Reading the interface between a nanobody and a dehydratase

The starting design is a 114-residue nanobody that sits across strands and loops of its target, a FAS1-like dehydratase domain-containing protein from a Dehalococcoidia bacterium. Every structure and binding effect here is a computed estimate, and none has been measured.

Target sequence: MEYGQLEAGQVVSSHSYCLDSALVSDYVKAVQDDSGTLIDAEGHELVPAMAVAALSIRGVVEDLRIPGGTLHVGQEFEFSGAVAVGQSVDCVATLAQNSVRGDWRFLVVDCKVSRENDAEVMKGKSTIMIPADLGPREVGQ

Starting nanobody: QVQLQESGGGLVQAGGSLRLSCAASGSVRSNAVMGWYRQAPGKQREFVAISPGGDTNYAGSVKGRFTISRDNAKNTVYLQMNSLEPEDTAVYYCNVIQGSNNYWGQGTQVTVSA

The predicted pose of the binder on its target:
């Protein structure tokens, strides 16, 4: 895959994730979040909103093989629902823009997170800057 | 778990129209992304149109000429192709993406004669 061949409008990443307590605990430790546990009205422990957002970007980085040294320079998120620990989500990303300006390639992706057959949880837009002469990282290295 | 069957391909003269259909069987989610890709001889498969959750996205080369539509009750996606050009000649593949799964049909040939 060459980044110059990616056309705006297509799906660039699609993943399902189970948001179990281990995954949530790992996120909380990694970002040193001490805000405590949120519980919904039915008593279910909720996944932190920013953990959902981070997960939506992880699939994009993996599938586009984003090389090290890349800058994530713009991130906008709109949350419209919550996810309980133990639920699964679908994360779908479509390419909104692929342009070169100066020495940089700008990839803009629209991310959507939903529960299976359920309402949207999150919409996001993420901007990734890659040096214009750098390609995808090698698979298996 | 998802099987895809394309139909509606064929031979058409330039300026003509065709309507492709793709029926999906099995467990298709309402949030599935359904769409069309195509592959011309000697070229890589390229994006044509997708319908992610009721929205529509088109490749620049087909915008304004092609229209994707989806009937969720029948798990069927359509591609109306108008103003066909010889460069639209390709095998057209139906695609369904849901969760971590990516399903493809076997393709239908579209040939546009000058």
């Amino acid at each position: 895959m060459e980044y110059g061949q990616l056309e705006a409008g297509q799906v660039v990443s699609s993943h399902s994730y189970c948001l179990d307590s281990a995954l949530v605990s790992d996120y909380v430790k990694a970002v040193q979040d001490d805000s405590g546990t949120l519980i919904d009205a039915e008593g279910h422990e909720l996944v932190p909103a920013m953990a959902v957002a981070a997960l939506s970007i992880r699939g994009v980085v993996e599938d586009l093989r984003i090389p090290g040294g890349t800058l994530h320079v713009g991130q906008e998120f709109e949350f419209s629902g919550a996810v309980a620990v133990g639920q699964s989500v679908d994360c779908v990303a479509t390419l909104a823009q692929n342009s070169v300006r100066g020495d940089w390639r700008f990839l803009v992706v629209d991310c959507k997170v939903s529960r299976e057959n359920d309402a949207e949880v999150m919409k996001g837009k993420s901007t990734i800057m890659i040096p214009a002469d750098l390609g995808p990282r090698e698979v298996g290295q | 778990q998802v099987q895809l069957q394309e139909s509606g391909g064929g031979l058409v003269q330039a300026g003509g129209s065709l309507r492709l259909s793709c029926a999906a069987s099995g467990s298709v989610r309402s949030n599935a992304v359904m769409g069309w890709y195509r592959q011309a001889p000697g070229k890589q498969r390229e994006f044509v149109a997708i319908s992610p959750g009721g929205d529509t996205n088109y490749a620049g080369s087909v915008k304004g000429r092609f229209t994707i539509s989806r009937d969720n009750a029948k798990n069927t996606v359509y591609l109306q192709m108008n103003s066909l050009e010889p460069e639209d000649t390709a095998v057209y593949y139906c695609n369904v993406i849901q969760g971590s799964n990516n399903y493809w049909g076997q393709g239908t040939q579209v040939t546009v004669s000058a």

Numbering runs sequentially along each chain, not by an antibody scheme. In the binder's CDR1, R29 forms a salt bridge with target D90, N31 hydrogen-bonds to target D90 and S114, and V33 rests on target V11. Framework F47 and G60, with CDR2 I50 and N57, meet the target's E7–Q10 loop. In CDR3, I97 touches target V11, while G99 and S100 hydrogen-bond along the target's S14–S16 strand.

All edits are to the binder. Each variant is built on and compared with the reference, the best design so far.

Problem: What does N31F do in CDR1?

Solution: Predicted binding is much weaker. Asparagine hydrogen-bonds to target D90 and S114, whereas the phenylalanine variant cannot be placed reliably. A bulky ring with no polar groups probably suits this polar site poorly.

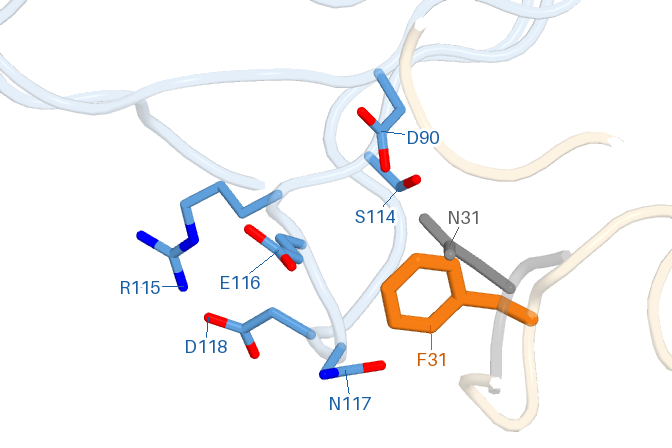
N31F laid onto the earlier design's pose near target D90 and S114–D118, with the old side chain gray, the new one orange and target residues blue. Dashes in these pictures mark polar contacts in a single prediction; the text goes by what most predictions agree on, which may be fewer bonds.

Problem: How does S100D fare in CDR3?

Solution: It ranks far higher and becomes the reference. Aspartate keeps serine's hydrogen bond to the backbone of target S16 and adds one to target H15, a plausible partner for a carboxylate. CDR1 also fits more closely: binder S30 meets target N117, and binder N31 gains a bond to the backbone of target R115.

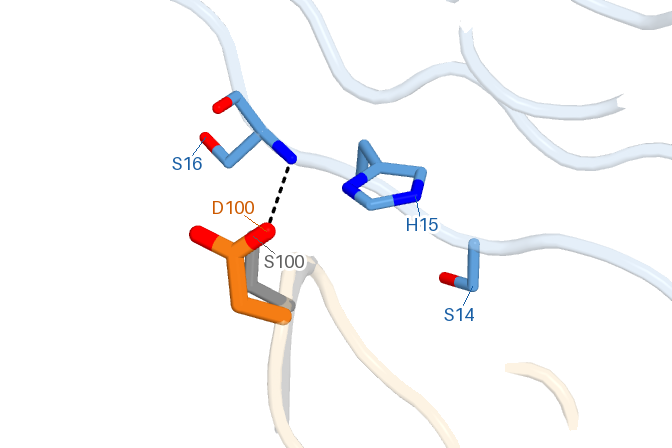
S100D beside target S14, H15 and S16.

Problem: What follows from N31H with G99K?

Solution: The pair comes out far behind in the prediction. Binder N31 bonds to target D90, S114 and R115, and binder G99 makes backbone bonds to target S14 and H15. The variant has no dependable pose. Either larger side chain might crowd its site, but their effects cannot be separated.

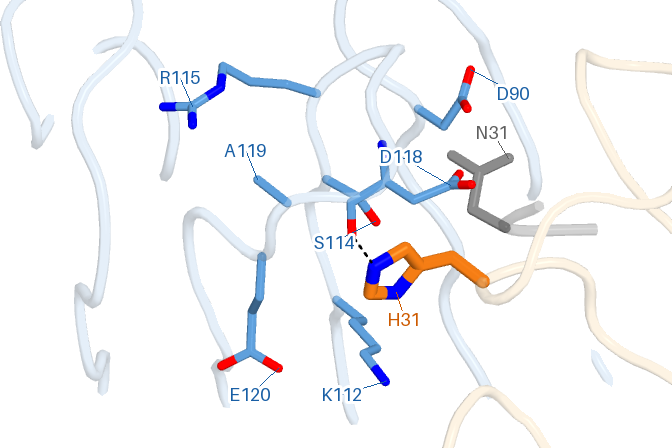
N31H with target D90, S114, R115 and D118.

Problem: Where does G99T with D100R land?

Solution: It ranks far lower. The original pair bonds along target S14–S16, while the replacements leave the placement uncertain. Threonine adds a branch beside the strand and arginine reverses a charge, and either could be responsible.

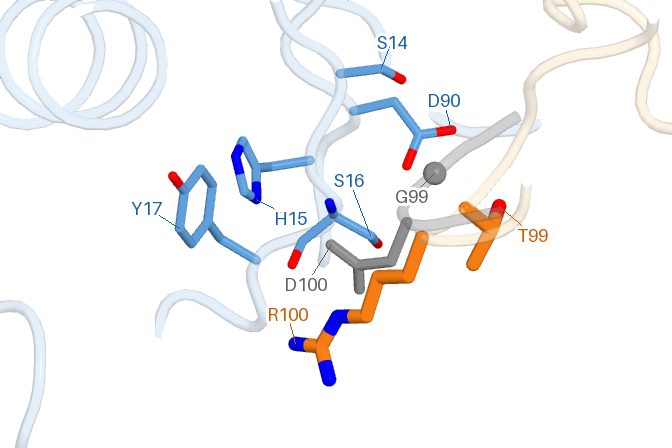
G99T and D100R laid onto the earlier design's pose near target S14–Y17 and D90.

Problem: What is the effect of D55N in CDR2?

Solution: Predicted affinity is lower. Neither aspartate nor asparagine holds a lasting contact with the target, and binder P52 even gains one with target T94. The contacts do not explain this drop.

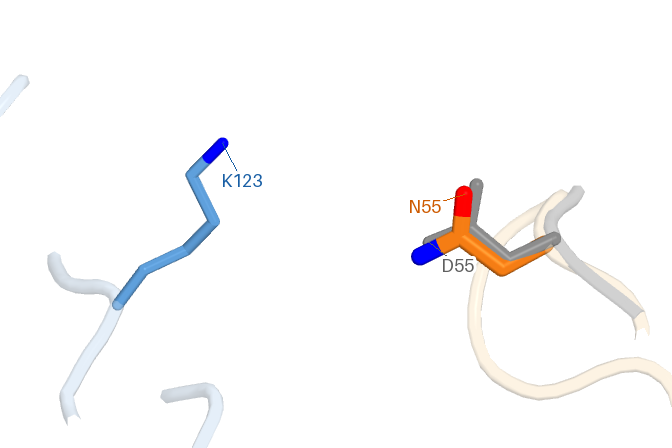
D55N with target K123.

Problem: What happens with D100N?

Solution: Predicted binding is much weaker. Asparagine still bonds to the backbone of target S16 but loses target H15, and CDR1 gives up some packing against target D90, E116 and N117. Since the two side chains are nearly the same shape, the carboxylate itself appears to matter.

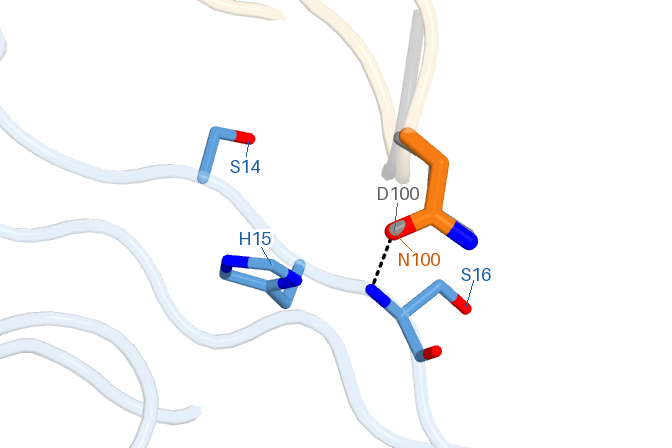
D100N beside target S14, H15 and S16.

Problem: How do I50L and P52H fare together in CDR2?

Solution: They come out ahead in the prediction, and both join S100D in the new reference. Leucine lies against target Q10, as isoleucine does. Histidine reaches target V92 and K112, where proline has no lasting contact, and binder D55 gains a salt bridge to K112. Binder F47 picks up a backbone bond to target E7 as binder G60 loses its own, and binder G99 loses its bond to target H15. Better coverage around K112 may explain the gain, though neither edit is tested alone.

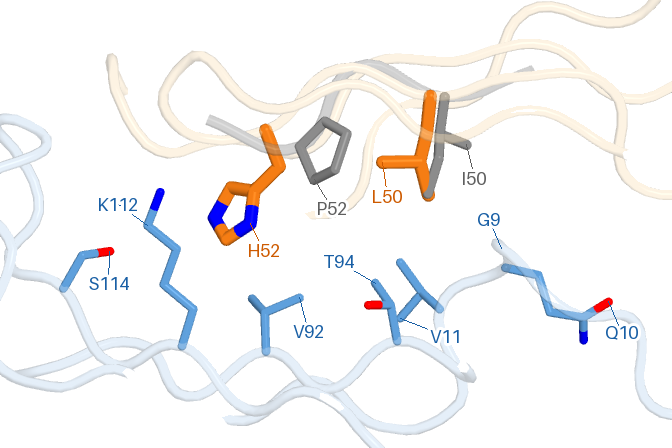
I50L and P52H with target Q10, V92 and K112.

Problem: What does G99D do in CDR3?

Solution: It ranks far lower. Glycine's backbone bond to target S14 gives way to a carboxylate near target D90, where like charges probably repel. Binder D100 also loses target H15, and new bonds from binder R29 and S30 to target D118 evidently do not compensate.

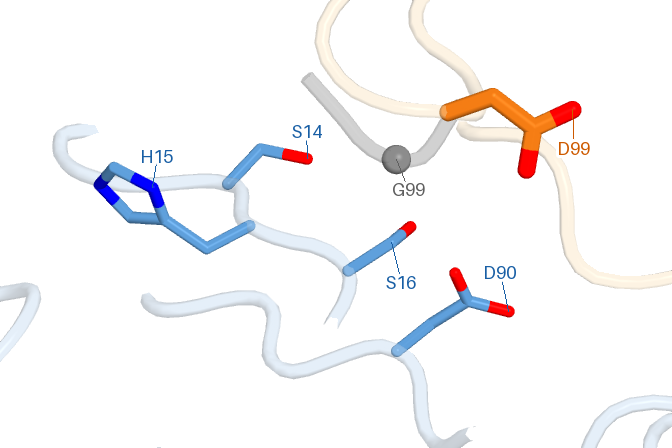
G99D with target S14–S16 and D90.

Problem: What comes of N31D in CDR1?

Solution: Predicted affinity is much lower. Aspartate keeps the bond to target S114 but loses those to target D90 and the R115 and E116 backbone. Its charge sits near target D90 and D118. This acidic patch seems to need asparagine's neutral amide, which can donate hydrogen bonds.

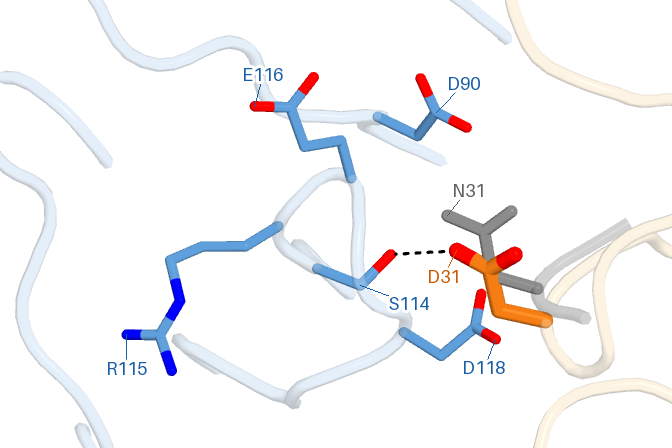
N31D among target D90, S114, R115, E116 and D118.

Problem: How does D55S with N57T compare in CDR2?

Solution: The ranking is about level, so the reference stays. Threonine reproduces asparagine's packing and hydrogen bond at target G9, while serine drops the salt bridge to target K112. That bridge looks dispensable, at least alongside N57T.

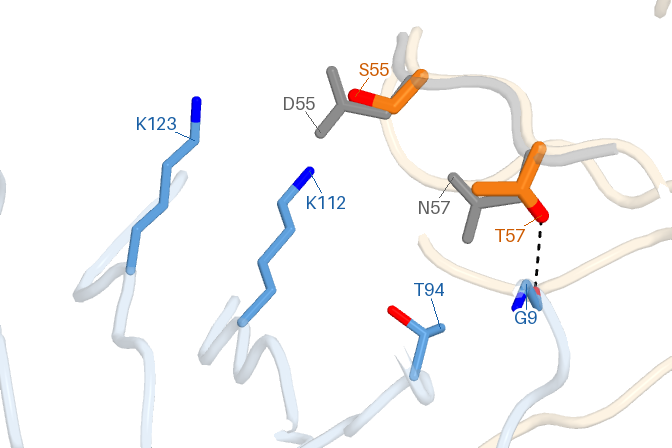
D55S and N57T with target G9, T94, K112 and K123.

Problem: What results from L50V with G99V?

Solution: The variant falls far behind in the prediction. At 50, the shorter valine leaves target Q10 and only grazes target G9 and V11. At 99, valine loses the bond to target S14 and just brushes target S16. Binder N31 also loses its bonds to target S114 and R115. Lost reach in CDR2 and added bulk in CDR3 could each contribute.

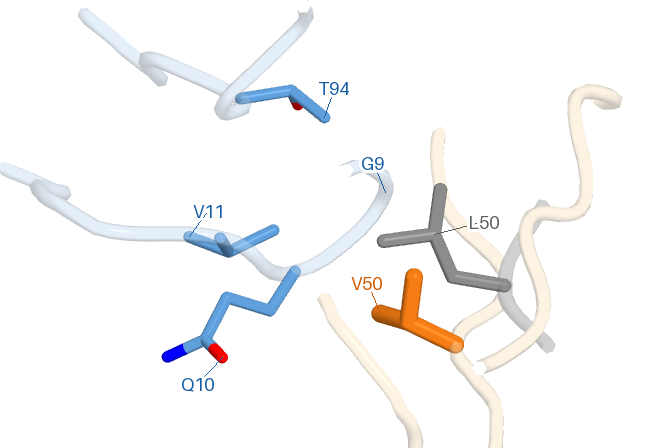
L50V with target G9, Q10, V11 and T94.

Problem: What does G53A do in CDR2?

Solution: Predicted binding is essentially unchanged, and the edit is not kept. Glycine's backbone bond to target K112 becomes a glancing contact from alanine, which suggests that the bond contributes little.

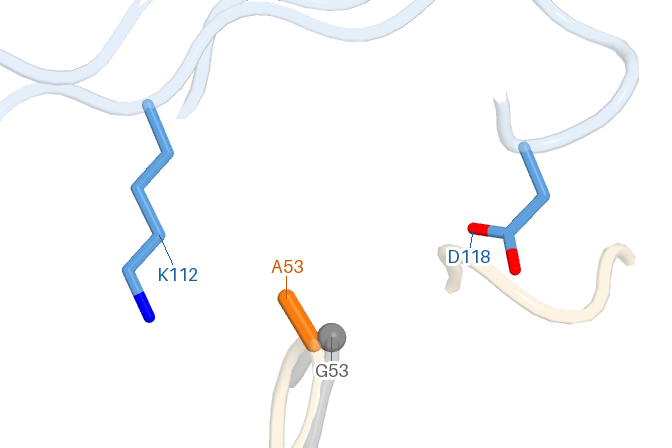
G53A with target K112 and D118.

Problem: How does G99W with D100E fare?

Solution: It ranks far lower. The reference bonds to target S14 and H15 from these positions, whereas the variant finds no convincing pose. Tryptophan may be too large and glutamate too long despite keeping the charge, but the pair cannot show which matters.

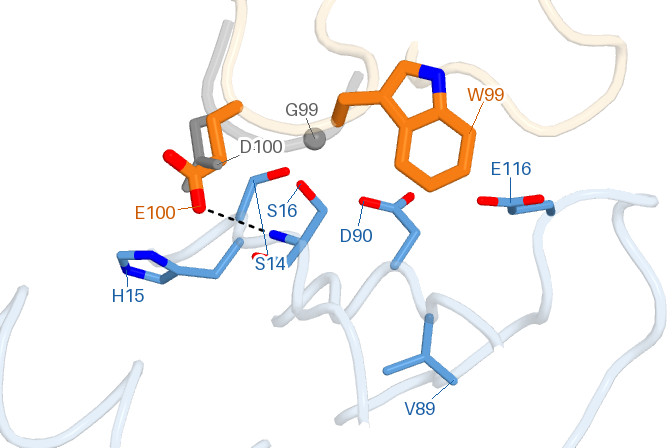
G99W and D100E near target S14–S16, D90 and E116.

Problem: What follows from H52D with D100S?

Solution: Predicted affinity is much lower. Aspartate at 52 trades histidine's packing against target V92 and K112 for a salt bridge to K112. Serine at 100 bonds to the backbone of target S16 instead of to H15, and CDR1 loosens from target R115 and E116. Losing D100 fits the earlier results, though H52D may share the cost.

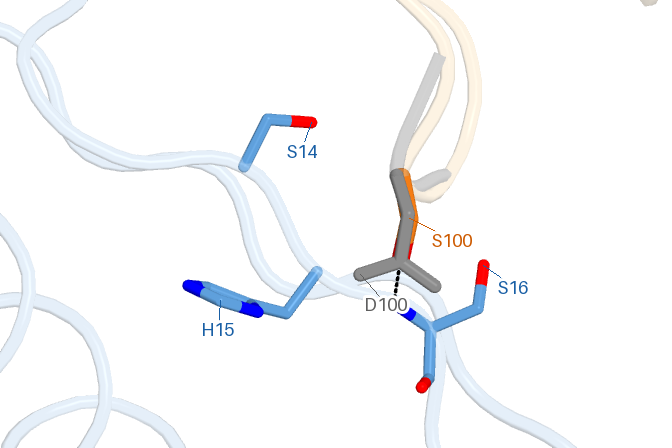
D100S beside target S14, H15 and S16.

Problem: What happens with H52V and G99H?

Solution: Predicted binding is much weaker. Binder H52 covers target V92 and K112, and binder G99 bonds to target S14, but the variant's position is unresolved. Less surface at 52, more bulk at 99, or both may be the cause.

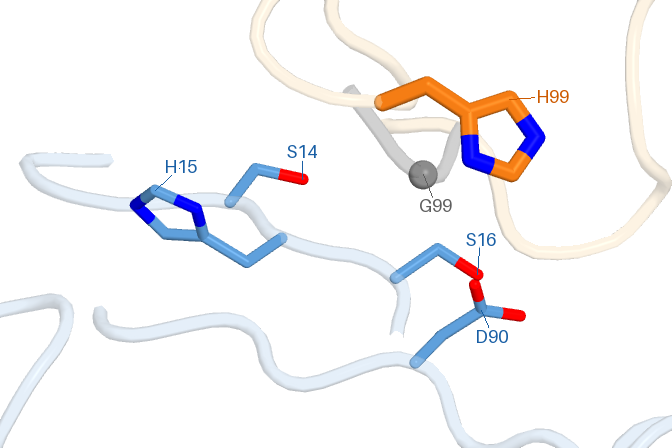
G99H with target S14–S16 and D90.

The best design carries I50L, P52H and S100D, ranks far higher than the start, and has a confidently predicted interface.

Final nanobody: QVQLQESGGGLVQAGGSLRLSCAASGSVRSNAVMGWYRQAPGKQREFVALSHGGDTNYAGSVKGRFTISRDNAKNTVYLQMNSLEPEDTAVYYCNVIQGDNNYWGQGTQVTVSA

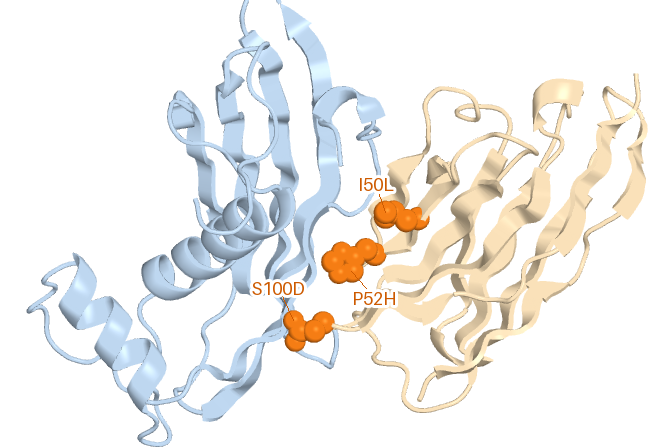
The final complex, with the target pale blue, the binder pale orange and side chains that differ from the start as orange spheres.

Against this target, the predictions favor a small, neutral amide at binder position 31, bonding to target D90, S114 and the R115–E116 backbone. They favor aspartate at 100, facing target H15, and glycine at 99, against target S14. Every variant that replaces G99 ranks far lower, although only G99D is tested alone. Leucine at 50 and histidine at 52 are favored as a pair, covering target Q10, V92 and K112.

Binder R29 supplies a positive charge for target D90, and binder V33, F47 and I97 supply nonpolar surface along target E7–V11, though none of these is varied. Positions 53, 55 and 57 allow some small substitutions, with D55N as a caution. The predictions argue against a ring at 31, a side chain at 99, losing aspartate at 100, and negative charge close to target D90 and D118.